# Fitting a minibinder to a phage tail assembly protein

The site posed a mixed chemical problem: exposed aliphatic side chains needed covering, yet they lay among polar groups, including an acid and several stretches of backbone, that are costly to bury without a partner. The target was a phage tail assembly protein from Bacillales, and the binder a helical miniprotein of 64 residues. Every structure and every effect on binding described here came from calculation, not from measurement.

Target: MTENKNIFKLSKSVNFDGKEYTELTLAFGELTGSDILAAEAQYLGTGGQPTVLETSKRFQAITAAKVAKVPVELIYQLSAKDFSKITMQVQNFLLA

Starting binder: SNLTPAERREYERLLAELAHTEAVMRKLEAMRDAQGGFTANQADIYRKLIRYYPQLQREIARYQ

The target offered a loop, Q49 to V52, then helical E54 and T55, and a separate helix bearing Q91, L94 and L95, followed by A96 at the end of the chain. The binder faced these with its first and second helices. Each step changed the baseline, the best design so far, and was compared with it.

## Step 1: V24I + I45L

Binder V24, on the first helix, rested against target T55 and L95, while I45, on the second, met target E54 and L95. Conservative as the changes looked, the pair underperformed badly in silico and was dropped. No reliable bound arrangement emerged. The residues flanked the same target leucine, so side-chain shape may have mattered there, but neither change could be blamed individually.

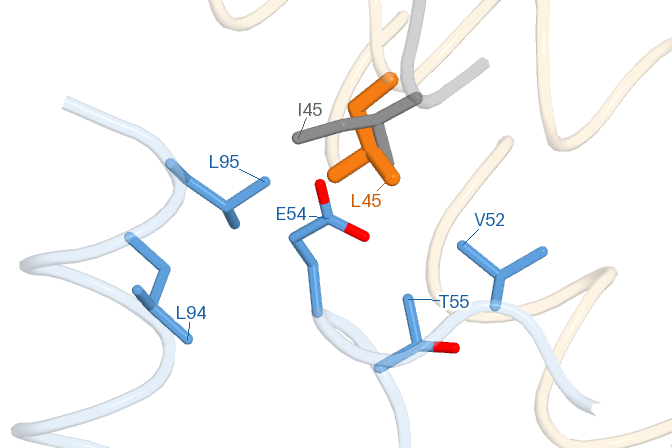
Binder change I45L near target E54, L94 and L95, with the old side chain gray, the new one orange and target residues blue, as in all the close-ups. Here and below, any dashes link polar atoms that lie close in one sampled model; the description keeps to bonds found in a majority of the models.

## Step 2: V24F

The valine touching target T55 and L95 now became phenylalanine, with nothing else altered. This design outperformed the start by a wide margin in silico and became the baseline.

F24 kept both contacts and extended to target Q91. Binder K27 switched its hydrogen bond from target N92 to Q91 and joined binder M31 against L95, while binder H20 and L49 lost their packing with T55. The ring probably filled space between the target helices that valine could not reach.

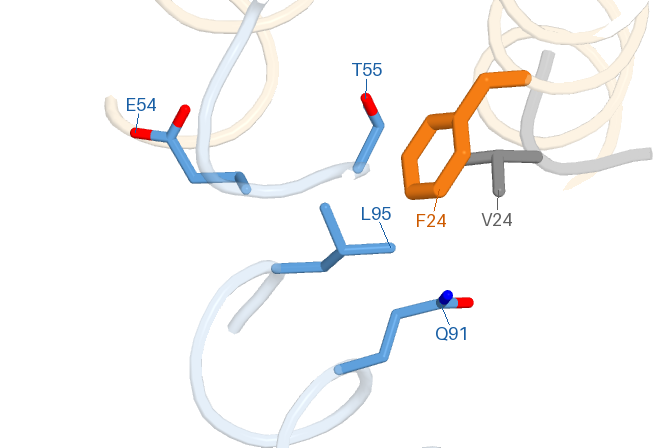
Binder change V24F with target E54, T55, Q91 and L95.

## Step 3: E17L + N41V + I45R

Binder E17 hydrogen-bonded to target T51, N41 bonded to the backbone of target L94 and A96, and I45 lay against E54 and L95. In silico, the variant fell far short of the baseline, and its placement was uncertain. Leucine and valine side chains cannot form hydrogen bonds, and arginine brought charge beside a target leucine; any of these might have contributed.

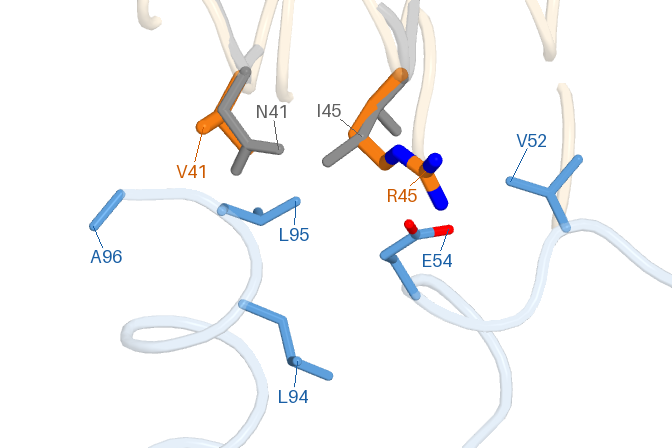
Binder changes I45R and N41V, laid onto the earlier pose, near target E54, L94, L95 and A96.

## Step 4: F24Y + K27V + N41F

Binder F24 contacted target T55, Q91 and L95; K27 bonded to Q91 and leaned on L95; N41 held the target's terminal backbone. The changes together underperformed heavily in silico, leaving no trustworthy model of the complex. Valine lacks lysine's reach and phenylalanine lacks asparagine's amide, so lost polar contacts were a plausible cause.

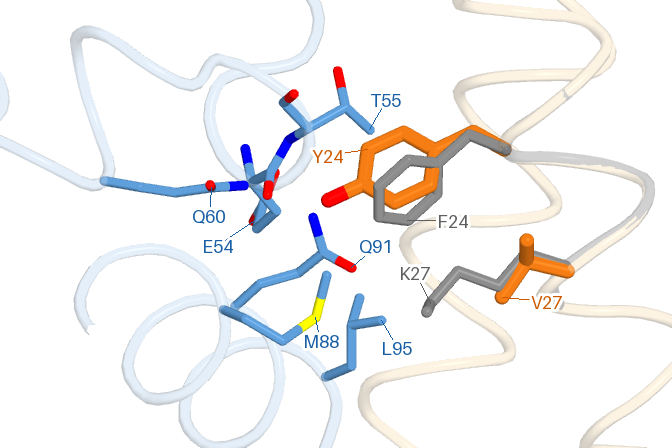
Binder changes F24Y and K27V, laid onto the earlier pose, near target T55, Q60, Q91 and L95.

## Step 5: N41F + K48M + L49I

On the second helix, binder N41 bonded to the backbone of target L94 and A96, K48 formed a salt bridge with E54, and both K48 and L49 touched V52. The baseline easily outperformed this variant in silico. With no dependable docking to inspect, I could only infer that extra hydrophobicity was a poor exchange for the amide and the positive charge.

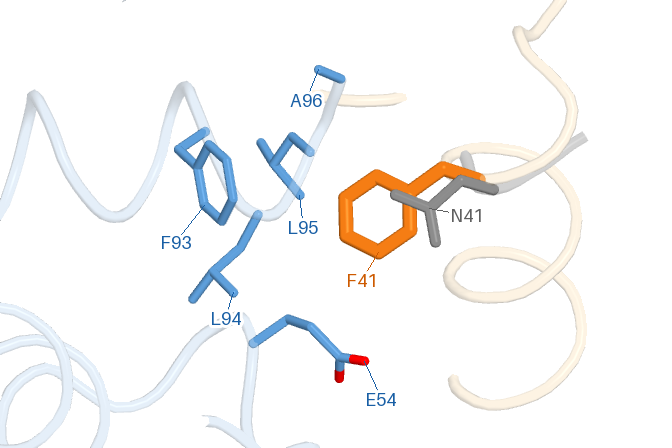
Binder change N41F, laid onto the earlier pose, near target F93, L94, L95 and A96.

## Step 6: E17D

Binder E17, hydrogen-bonded to target T51, was shortened by a methylene. That alone made the design underperform sharply in silico.

D17 made no persistent target contact. Binder L49 regained target T55, but K27 left L95, and T39, in the binder's loop, lost a hydrogen bond to the A96 backbone. In this setting, the shorter acid apparently could not reach T51.

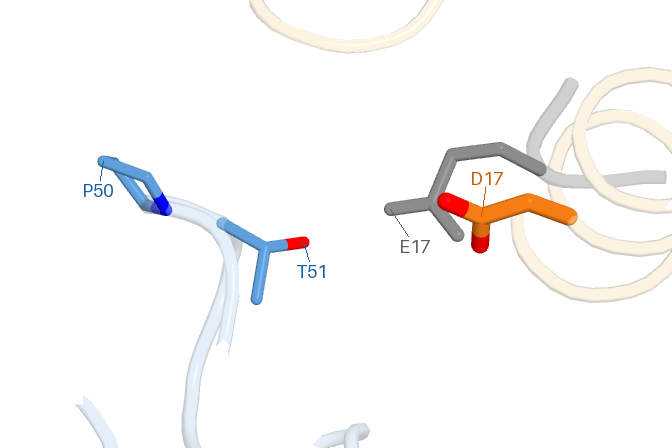
Binder change E17D beside target P50 and T51.

## Step 7: L49V

Binder L49, which sat against target V52, was trimmed to valine. The variant roughly matched the baseline in silico and was not retained.

V49 still touched V52, suggesting that a smaller aliphatic group sufficed. Binder H20 gained a hydrogen bond to target T55, while the K27–L95 and T39–A96 contacts disappeared again, so losing those did not necessarily carry a penalty.

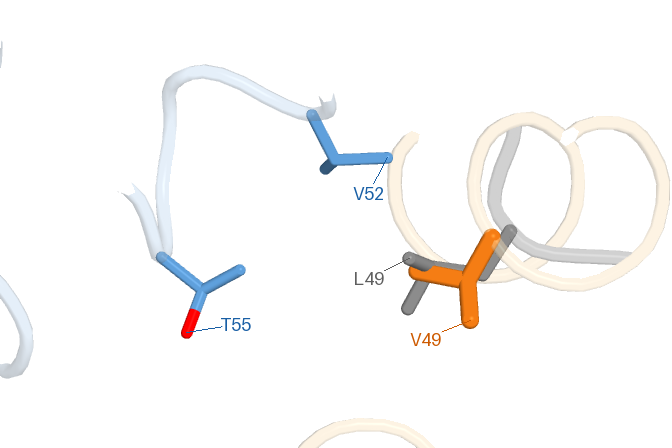
Binder change L49V with target V52 and T55.

## Step 8: R13Q + E17I + M31I

Along the first helix, binder R13 grazed target Q49, E17 bonded to T51, and M31 touched L95. Here the variant underperformed by a large margin in silico, and its position on the target was unresolved. Isoleucine could not supply the T51 bond, and β-branched residues suit helices less well, though the individual effects were inseparable.

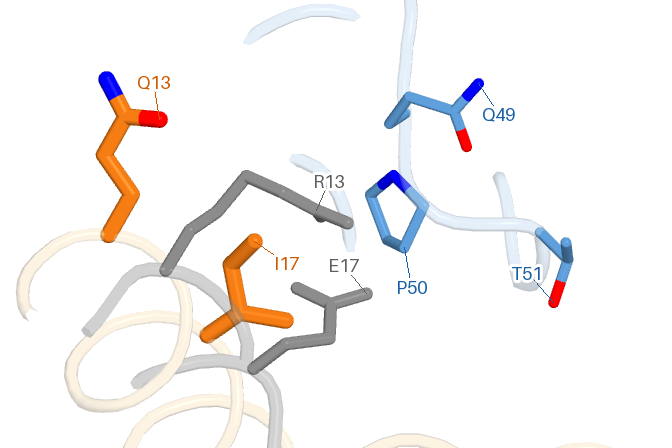
Binder changes E17I and R13Q near target Q49, P50 and T51.

## Step 9: R13Y + H20N

Binder R13 had only a glancing contact with target Q49, and H20 hydrogen-bonded to the T55 backbone. The pair outperformed the baseline in silico and replaced it.

Y13 settled against Q49, and N20 preserved the backbone bond, although binder M31 lost touch with target L95. The ring may have offered the glutamine a broader surface, or the compact amide may have fitted better beside T55; neither was tested alone.

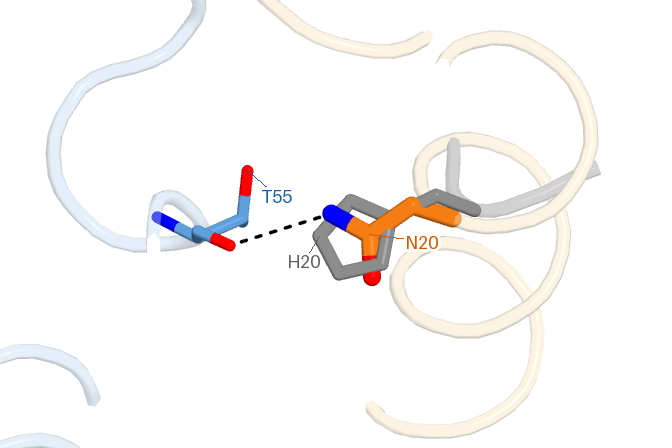
Binder change H20N beside target T55.

## Step 10: T39M + Q42D

Binder T39 and Q42 hydrogen-bonded to the backbone of target A96 and L95, respectively. Replacing both produced severe underperformance in silico and no credible bound model. Methionine has no hydroxyl, and aspartate is shorter than glutamine and cannot donate a hydrogen bond to a carbonyl, so the target's chain end probably lost partners.

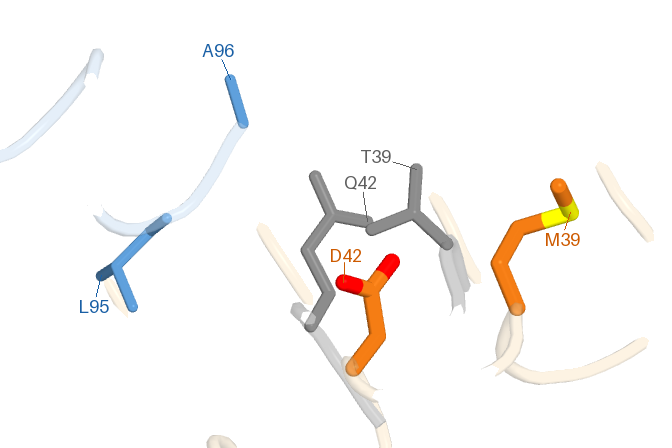
Binder changes Q42D and T39M near target L95 and A96.

## Step 11: F24H + K27F

Binder F24 lay among target T55, Q91 and L95, with K27 contacting Q91 and L95 alongside. This variant underperformed greatly in silico, and no binding mode could be assigned with confidence. Histidine's smaller, more polar ring may have covered the patch poorly, or the new phenylalanine may have crowded it while removing the bond to Q91.

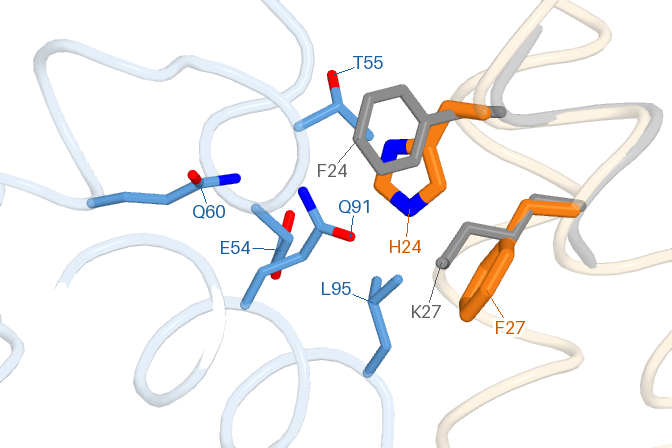
Binder changes F24H and K27F, laid onto the earlier pose, near target T55, Q91 and L95.

## Step 12: Y13K + N20H

Binder Y13 rested on target Q49, and N20 bonded to the T55 backbone. Their replacement by lysine and the original histidine underperformed markedly in silico.

K13 hydrogen-bonded to Q49, H20 kept the backbone bond, and the binder's K27 and T39 lost their contacts with target L95 and A96. Similar losses had been tolerated in step 7, so they hardly explained the drop. The result supported tyrosine and asparagine as a pair, without separating them.

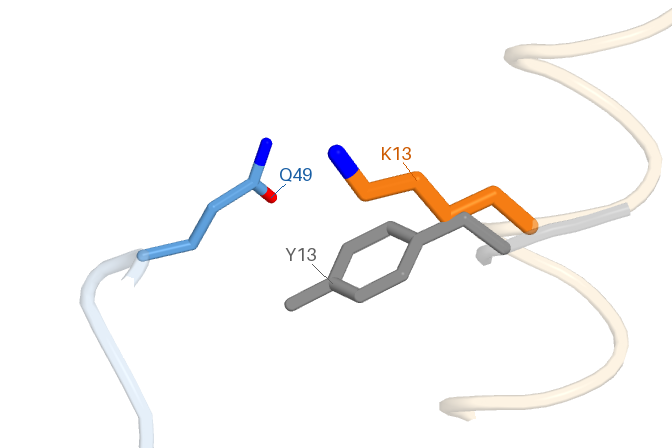
Binder change Y13K beside target Q49.

## Step 13: F24Y + Y52F

A hydroxyl was added to binder F24, which contacted target T55, Q91 and L95, and removed from binder Y52, which contacted T51 and V52. In silico the result was about level with the baseline, which stayed in place.

Y24 kept its packing and added hydrogen bonds to target Q60 and Q91, while F52 additionally touched P50. The new bonds may only have repaid the cost of desolvating the hydroxyl, or the changes may have offset each other. Tolerance of Y24 here pointed toward K27V or N41F as the trouble in step 4.

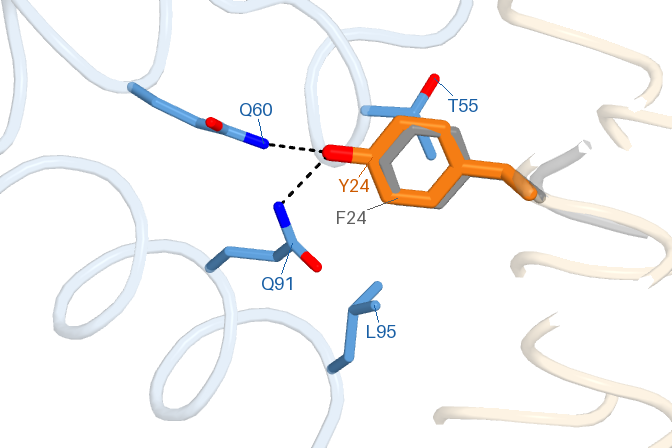
Binder change F24Y with target T55, Q60, Q91 and L95.

## Step 14: E17D + K48R + Y52R

Binder E17 bonded to target T51, K48 paired with E54 and touched V52, and Y52 lay against T51 and V52. The combination outperformed the baseline in silico and was carried forward.

R48 retained the lysine's contacts. R52 gave up V52 but stayed against T51 and bonded to the P50 backbone, as binder Y13 now did too, while N20 added a bond to target T55. Unlike in step 6, D17 reached T51. The changed neighbours, including Y13 and N20, may have seated the target loop within aspartate's range, but no single change could take the credit.

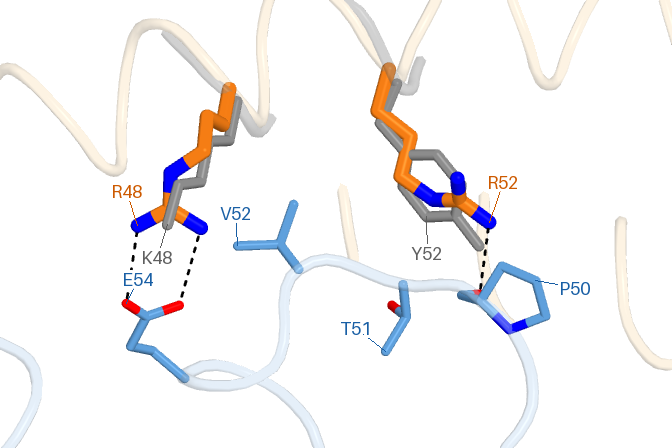
Binder changes Y52R and K48R with target P50, T51, V52 and E54.

## Step 15: I45E + R48V + L49P

Binder I45 contacted target E54 and L95, R48 formed the salt bridge to E54, and R48 and L49 covered V52. The variant drastically underperformed in silico, with no convincing fit to the target. There were several likely liabilities: an acid beside E54, removal of its countercharge, and a proline within the binder's helix.

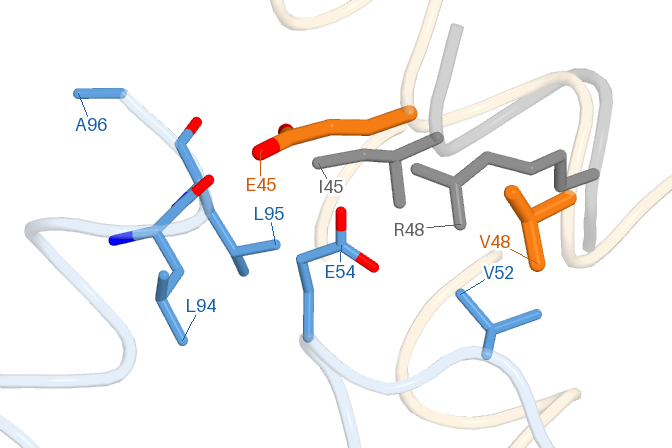
Binder changes R48V and I45E, laid onto the earlier pose, near target V52, E54 and L95.

## Step 16: D17E + L49E

Binder D17 hydrogen-bonded to target T51, and L49 touched V52. With glutamate at both positions, the design underperformed the baseline by a long way in silico and could not be placed reliably. Since E17 had served in earlier baselines, a charge against V52 was the likelier problem, though the longer acid might no longer have suited the loop.

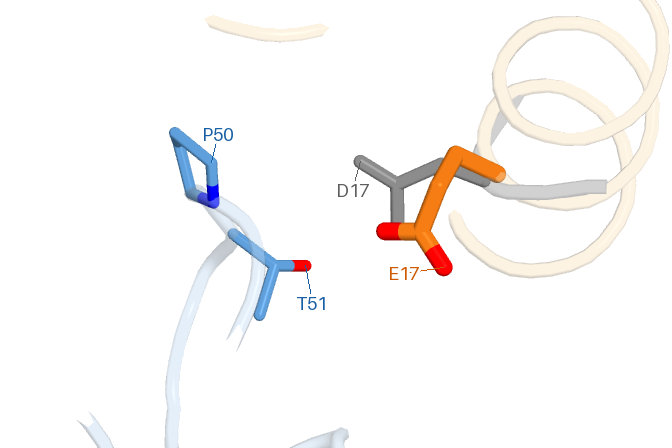
Binder change D17E, laid onto the earlier pose, near target P50 and T51.

## The resulting design

The best design came from step 14 and carried R13Y + E17D + H20N + V24F + K48R + Y52R. It far outperformed the start in silico, and its interface was predicted with confidence.

Final binder: SNLTPAERREYEYLLADLANTEAFMRKLEAMRDAQGGFTANQADIYRRLIRRYPQLQREIARYQ

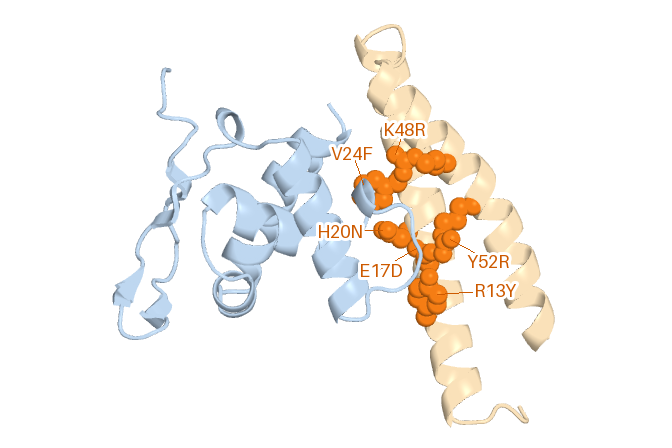
The whole final complex, with the target pale blue, the binder pale orange and side chains that differ from the start as orange spheres.

## What this target wants

The predictions favored, most clearly, a large aromatic at binder position 24, against target T55, Q91 and L95. Phenylalanine gave the only gain traced to a single change, and tyrosine was tolerated alongside Y52F. The favored designs surrounded it with I45 and the long chain of K27 against L95, and kept leucine or valine at 49 against V52.

Around that core, the models favored specific polar partners: binder T39, N41 and Q42 for the target's terminal backbone, asparagine at 20 for T55, and a cation at 48 for E54. The target loop was best served by tyrosine at 13, an acid at 17 and arginine at 52, with the suitable length of the acid apparently depending on its neighbours.

The predictions disfavored designs that replaced the polar groups at 17, 27, 39, 41 or 48 with hydrophobes, put charge at 42, 45 or 49, or introduced a helical proline. Those warnings came from combined changes, so they apply more firmly to the pattern than to any one residue.